Engineer: The target is a DUF3244 domain-containing protein from a Flavobacteriaceae bacterium: MKKLLLIGFIFFAVISSGFSKSGLTIPVNQTFILGELNAKNYSAEFANVSEFKVLITIQSKTSAQILNELELQPNQKIKLFISKDEIAYFKNDNEQVVKVSLDLNKGVEGMRYIKEK

The starting binder is an antibody Fv: VH: EVQLQESGPSLVKPSQTLSLTCSVTGDSISSTRWSWIRKFPGNKLEYMGYISSDGSTYYHPSLKSRISITRDTSKNQHYLQLSSVTTEDTATYYCANGSGTYWGEGTLVTVSA VL: DIVLTQSPATLSVTPGDSVSLSCRASQSVRIFLHWYQQKSHESPRLLIKYMDQRNSGIPSRFSGSGSGTDFTLSINSVETEDFGMYFCQQSNNRQYTFGGGTKLEIK

Where does it sit?

Analyst: Mostly on strands, around Leu67 to Glu71 and Gln76 to Ile82, where exposed hydrophobic side chains lie beside acidic ones. H: and L: mark the heavy and light chains, each numbered sequentially; target residues have no prefix. All structures and binding effects here are computed, and none has been tested experimentally.

Engineer: The first trial combines H:Thr32 to Ser, L:Phe32 to Leu and L:Gln95 to Leu. The threonine hydrogen-bonds to Glu71, the phenylalanine rests against Asn68, Leu70 and Leu80, and the glutamine makes no lasting contact. Should this set be avoided?

Analyst: Yes, predicted binding drops. The serine loses the Glu71 bond, and L:Leu32 keeps only Leu80. Either loss could matter, but this trial cannot separate them.

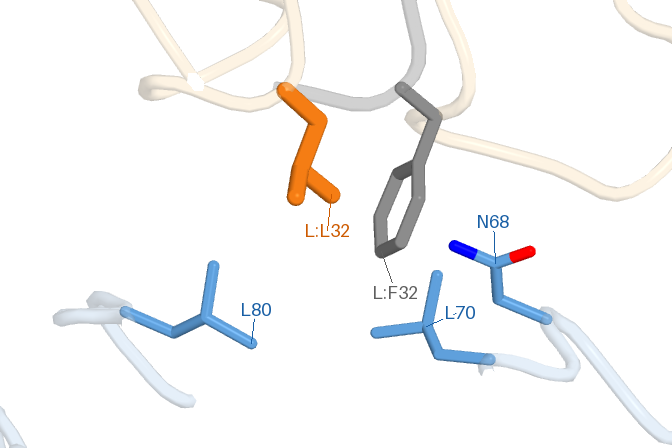
L:Phe32 to Leu beside Asn68, Leu70 and Leu80, with the old side chain gray, the new one orange and target residues blue. Throughout, dashed lines are the polar contacts of just the one model drawn; only those that persist from model to model count as bonds in the text.

Engineer: L:Asn93, in CDR-L3, forms a backbone-to-backbone hydrogen bond with Leu67. Would L:Asn93 to Asp be a gain or a loss?

Analyst: A predicted loss. The aspartate only grazes Leu67 and Asn68, and neighboring light-chain contacts with Asn68 rearrange. Added negative charge may be unwelcome near the acidic Glu69.

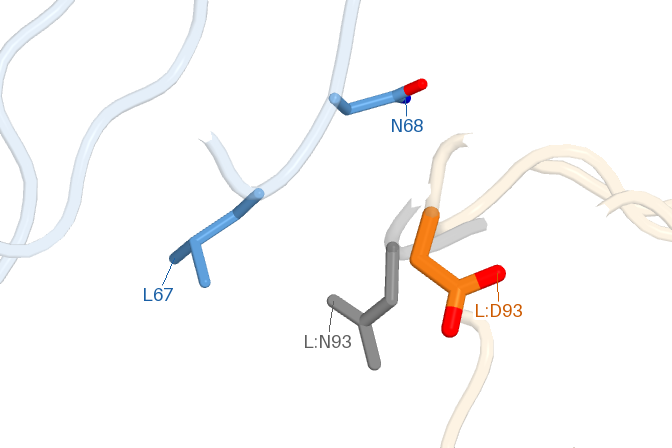
L:Asn93 to Asp, with Leu67 and Asn68.

Engineer: What are H:Thr32 to Ser, H:Arg33 to Phe and L:Phe32 to Leu together likely to do? The arginine only brushes Glu69 and Glu71; the others hold Glu71 and the Leu70 and Leu80 patch.

Analyst: Likely diminish binding sharply, and the prediction yields no reliable placement. Two of these substitutions also appear in the first trial, so the decline cannot be pinned on H:Phe33.

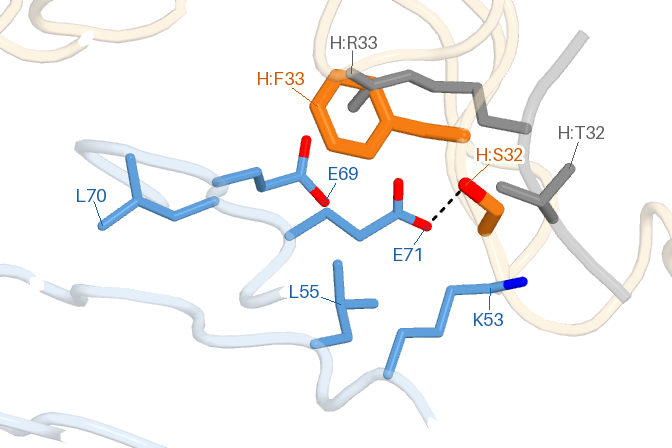
H:Arg33 to Phe and H:Thr32 to Ser, with Lys53, Leu55, Glu69, Leu70 and Glu71.

Engineer: Categorise H:Ser53 to Asn, L:Tyr50 to Ser and L:Ser91 to Lys as a set. The serines skim Asp93 and Asn68 respectively, while the tyrosine lies against Leu70, Gln76 and Ile78.

Analyst: Strongly affinity-reducing in the prediction, with no dependable complex to inspect. Removing the tyrosine ring could uncover hydrophobic surface, and lysine could crowd the interface, but neither is isolated.

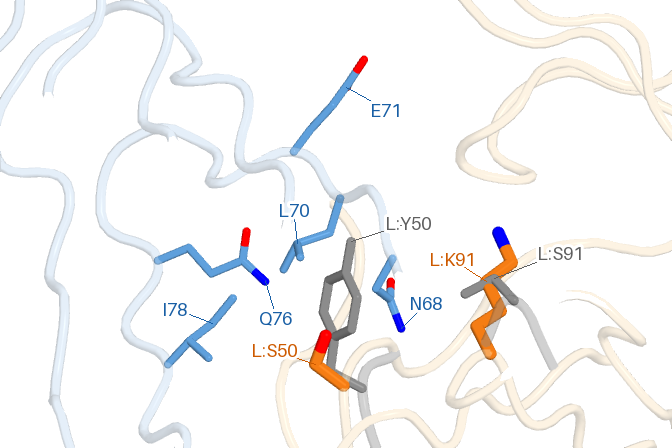
L:Tyr50 to Ser and L:Ser91 to Lys, with Asn68, Leu70, Glu71, Gln76 and Ile78.

Engineer: L:Arg30, in CDR-L1, hydrogen-bonds to Asn68 and the Phe81 backbone and forms a salt bridge with Glu86. Should L:Arg30 to Leu be avoided?

Analyst: Yes, predicted binding falls steeply, and the binder's position becomes uncertain. Leucine's side chain has neither charge nor hydrogen-bond donors, so it probably removes a polar anchor.

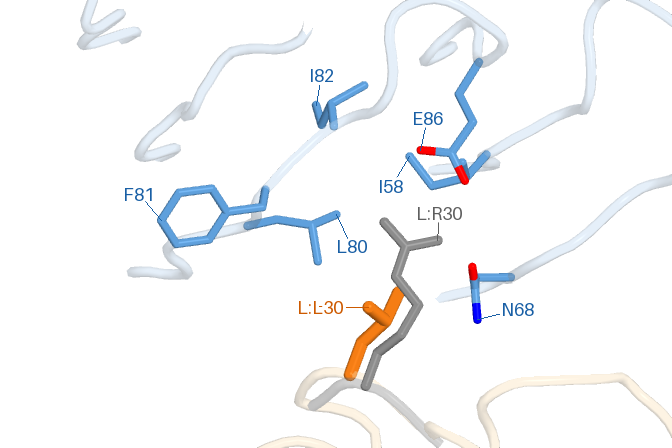
L:Arg30 to Leu, laid onto the earlier design's pose, with Ile58, Asn68, Leu80, Phe81, Ile82 and Glu86.

Engineer: Would H:Arg33 to Met be a gain or a loss, given the arginine's faint contact with Glu69 and Glu71?

Analyst: A loss, as modeled. Methionine is equally peripheral, and L:Arg30 loses its bond to Asn68. The substitution may give up a useful charge near the glutamates without adding any packing.

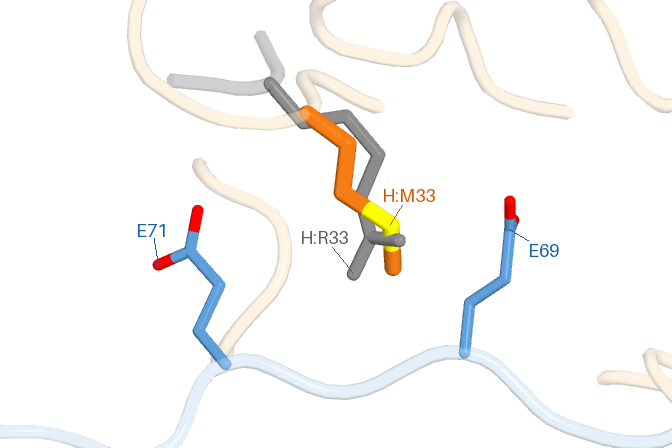
H:Arg33 to Met, with Glu69 and Glu71.

Engineer: What are H:Arg33 to Phe, H:Ser52 to Arg and H:Ser53 to Thr likely to do? H:Arg33 sits loosely by the glutamates, H:Ser52 has no persistent partner, and H:Ser53 just reaches Asp93.

Analyst: Likely enhance binding, and this becomes the current lead. H:Phe33 settles against Leu55 and Glu69, H:Arg52 forms a salt bridge with Glu69, and H:Thr53 stays marginal. L:Arg94 also gains a backbone bond with Leu67. Plausibly the ring adds packing while CDR-H2 takes over the positive charge, though the credit belongs to the set.

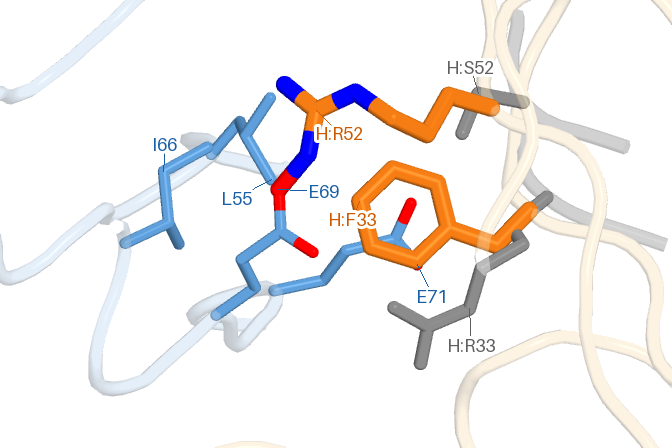
H:Arg33 to Phe and H:Ser52 to Arg, with Leu55, Ile66, Glu69 and Glu71.

Engineer: Categorise H:Phe33 to Trp, replacing the ring that now meets Leu55 and Glu69.

Analyst: Affinity-neutral by prediction, so phenylalanine stays. Tryptophan extends to Leu70 and Glu71, but H:Ser31 loses its backbone bond to Lys53. The larger ring seems to fit, with gains and losses perhaps cancelling.

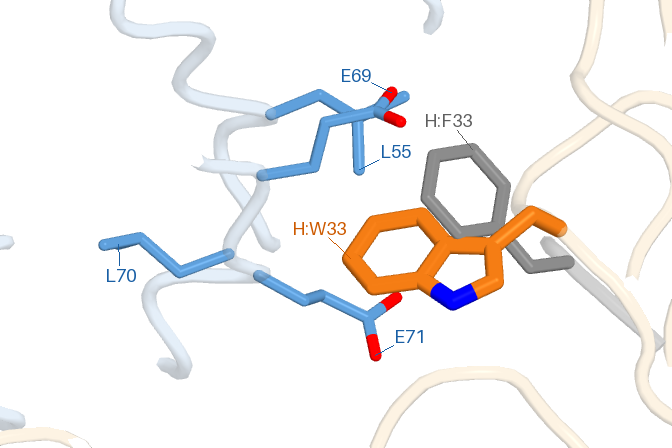
H:Phe33 to Trp, with Leu55, Glu69, Leu70 and Glu71.

Engineer: H:Gly98, in CDR-H3, has no regular contact with the target. Should H:Gly98 to Ser be avoided?

Analyst: No, it boosts predicted binding and joins the current lead. The serine makes no consistent contact either, so the contacts don't explain the gain. Replacing glycine might stiffen this short loop.

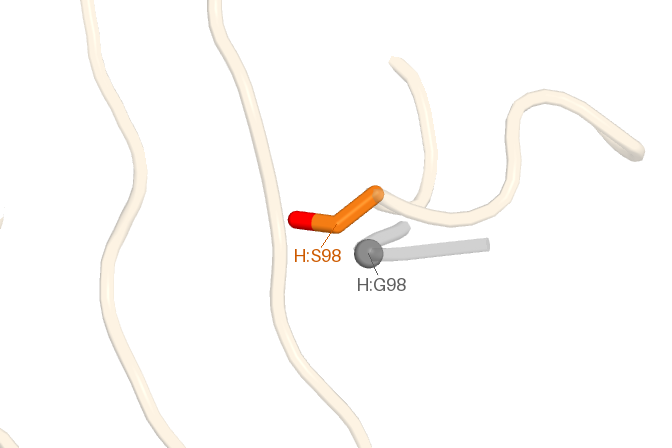
H:Gly98 to Ser, with no target residue close enough to be drawn.

Engineer: Would L:Asn93 to Thr be a gain or a loss? The asparagine still has its backbone bond with Leu67.

Analyst: A computed gain, and it is carried forward. Yet threonine only skims Leu67 and Asn68, L:Ile31 leaves Ile78 and Leu80, and L:Tyr50 leaves Ile78. These contacts don't account for the improvement. Both threonine and aspartate give up the Leu67 bond, so aspartate's charge is a likelier culprit for its result, although the backgrounds differ.

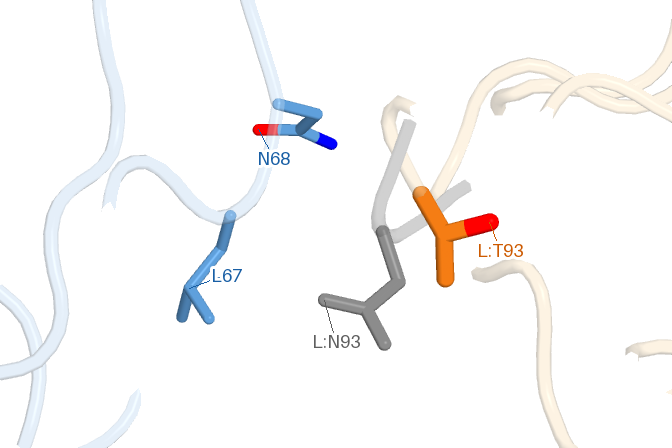
L:Asn93 to Thr, with Leu67 and Asn68.

Engineer: What's H:Gly100 to Leu likely to do? This CDR-H3 glycine also stays clear of the target.

Analyst: Likely diminish binding. Leucine finds no partner. Elsewhere H:Ser98 gains a hydrogen bond to Glu71, but L:Arg94 loses its salt bridge with Glu69 and L:Phe32 leaves Asn68. The bulk may reshape the loop and shift the interface.

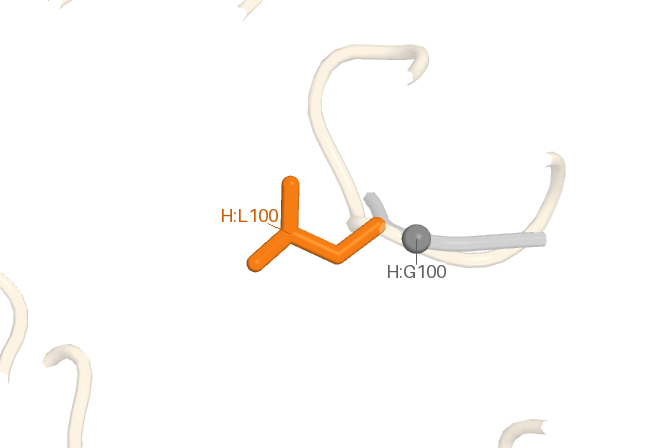
H:Gly100 to Leu, with no target residue close enough to be drawn.

Engineer: Categorise H:Thr32 to Asp, L:Arg30 to Pro and L:Phe32 to Tyr together. In the current lead, the threonine hydrogen-bonds to Lys53 and Glu71, the arginine engages Leu80, Phe81 and Glu86, and the phenylalanine covers Asn68, Leu70 and Leu80.

Analyst: Predicted to be severely affinity-reducing, with no trustworthy binding arrangement. Losing L:Arg30 could suffice, judging by its leucine variant, and aspartate might repel Glu71. The tyrosine cannot be judged separately.

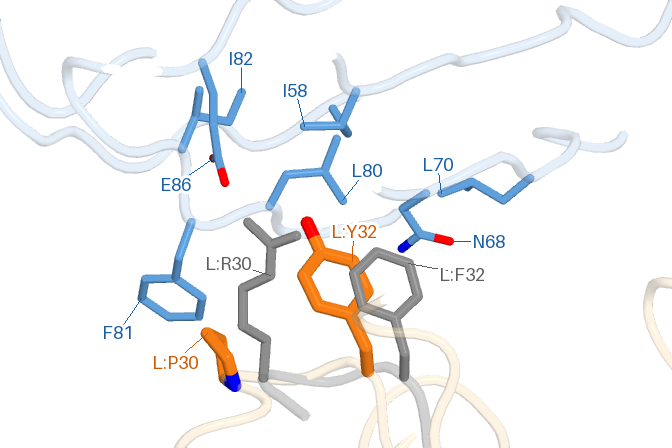
L:Phe32 to Tyr and L:Arg30 to Pro, with Ile58, Asn68, Leu70, Leu80, Phe81, Ile82 and Glu86.

Engineer: Should L:Phe32 to Leu on its own be avoided? The ring spans Asn68, Leu70 and Leu80.

Analyst: Yes, modeled binding drops. Leucine again keeps only Leu80. L:Tyr50 slips off Leu70, and CDR-L3 loses backbone bonds to Leu67 and Asn68, despite some new heavy-chain bonds. The broad ring appears to bridge a patch that leucine cannot, which may partly explain the earlier combinations containing it.

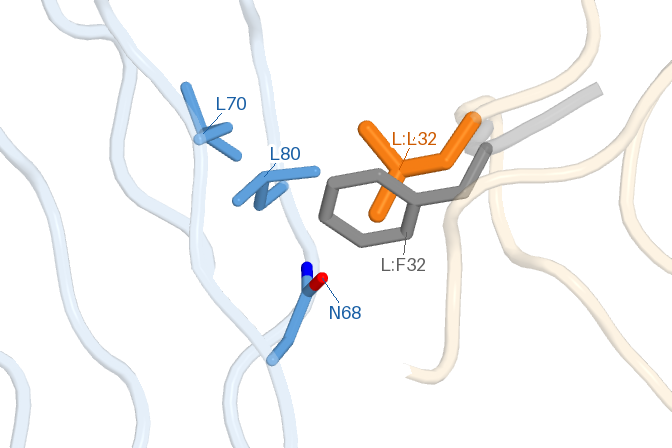
L:Phe32 to Leu, with Asn68, Leu70 and Leu80.

Engineer: Would L:Gln95 to Leu alone be a gain or a loss? The glutamine doesn't engage the target.

Analyst: Neither one, in the prediction, so the current lead stands. Leucine also stays out of contact, though L:Ile31 regains Leu80. This substitution is probably a bystander in the first trial.

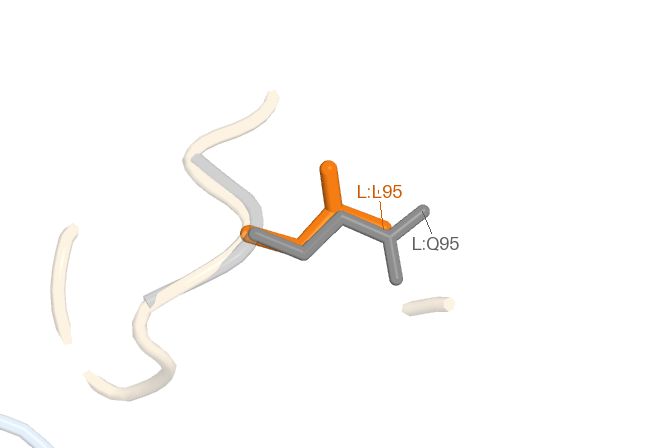
L:Gln95 to Leu, with no target residue close enough to be drawn.

Engineer: What are H:Phe33 to Leu, H:Tyr50 to Asn and L:Arg94 to Lys likely to do? All three residues meet Glu69, through packing, a hydrogen bond and a salt bridge respectively. H:Phe33 also touches Leu55, and L:Arg94 touches Ile66 and bonds to the Leu67 backbone.

Analyst: Likely diminish binding greatly; no credible pose emerges. Lysine keeps the charge, but all three replacements are smaller and may dismantle the enclosure around Glu69. Their individual shares are unknown.

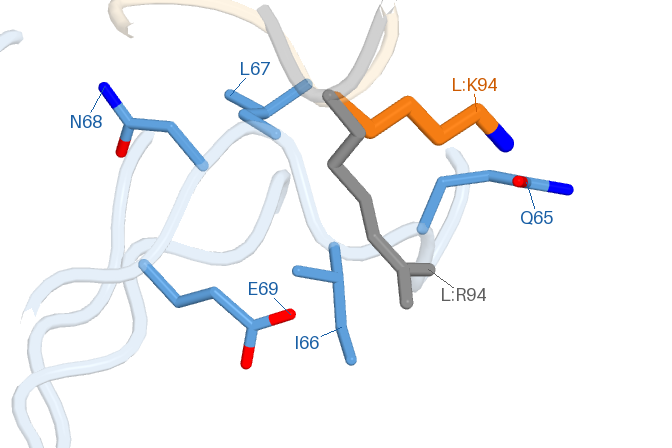
L:Arg94 to Lys, laid onto the earlier design's pose, with Gln65, Ile66, Leu67, Asn68 and Glu69.

Engineer: Which design comes out best overall?

Analyst: The one carrying H:Arg33 to Phe, H:Ser52 to Arg, H:Ser53 to Thr, H:Gly98 to Ser and L:Asn93 to Thr. It is predicted to bind far better than the start, with a confidently modeled interface.

Its sequence is: VH: EVQLQESGPSLVKPSQTLSLTCSVTGDSISSTFWSWIRKFPGNKLEYMGYIRTDGSTYYHPSLKSRISITRDTSKNQHYLQLSSVTTEDTATYYCANSSGTYWGEGTLVTVSA VL: DIVLTQSPATLSVTPGDSVSLSCRASQSVRIFLHWYQQKSHESPRLLIKYMDQRNSGIPSRFSGSGSGTDFTLSINSVETEDFGMYFCQQSNTRQYTFGGGTKLEIK

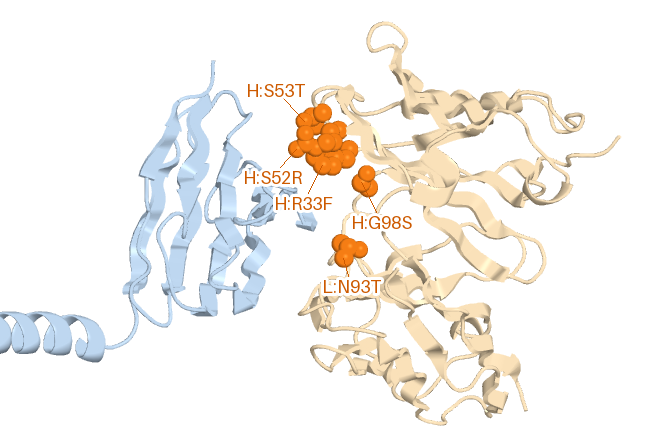
The whole final complex, with the target pale blue, the binder pale orange and side chains that differ from the start as orange spheres.

Engineer: So what does this target want from a binder?

Analyst: The predictions favor positive charge at its acidic sites and aromatic rings on its hydrophobic ones. The clearest single-substitution evidence supports L:Arg30, reaching Glu86 and the Phe81 backbone, and L:Phe32, spanning Asn68, Leu70 and Leu80.

Glu69 is best surrounded by H:Arg52, L:Arg94 and H:Tyr50, with phenylalanine or tryptophan at H:33 covering Leu55, although that evidence comes mostly from combinations. L:Tyr50 on Leu70, H:Thr32 bonding to Lys53 and Glu71, and L:Gln53 bonding to Gln76 and Lys77 also feature in the best model, without being varied singly. At the margins, the predictions prefer small, neutral polar residues: serine at H:98 and threonine at L:93.

They count against leucine in place of L:Arg30, L:Phe32 or H:Gly100, methionine in place of H:Arg33, aspartate at L:93, and shrinking several partners of Glu69 at once.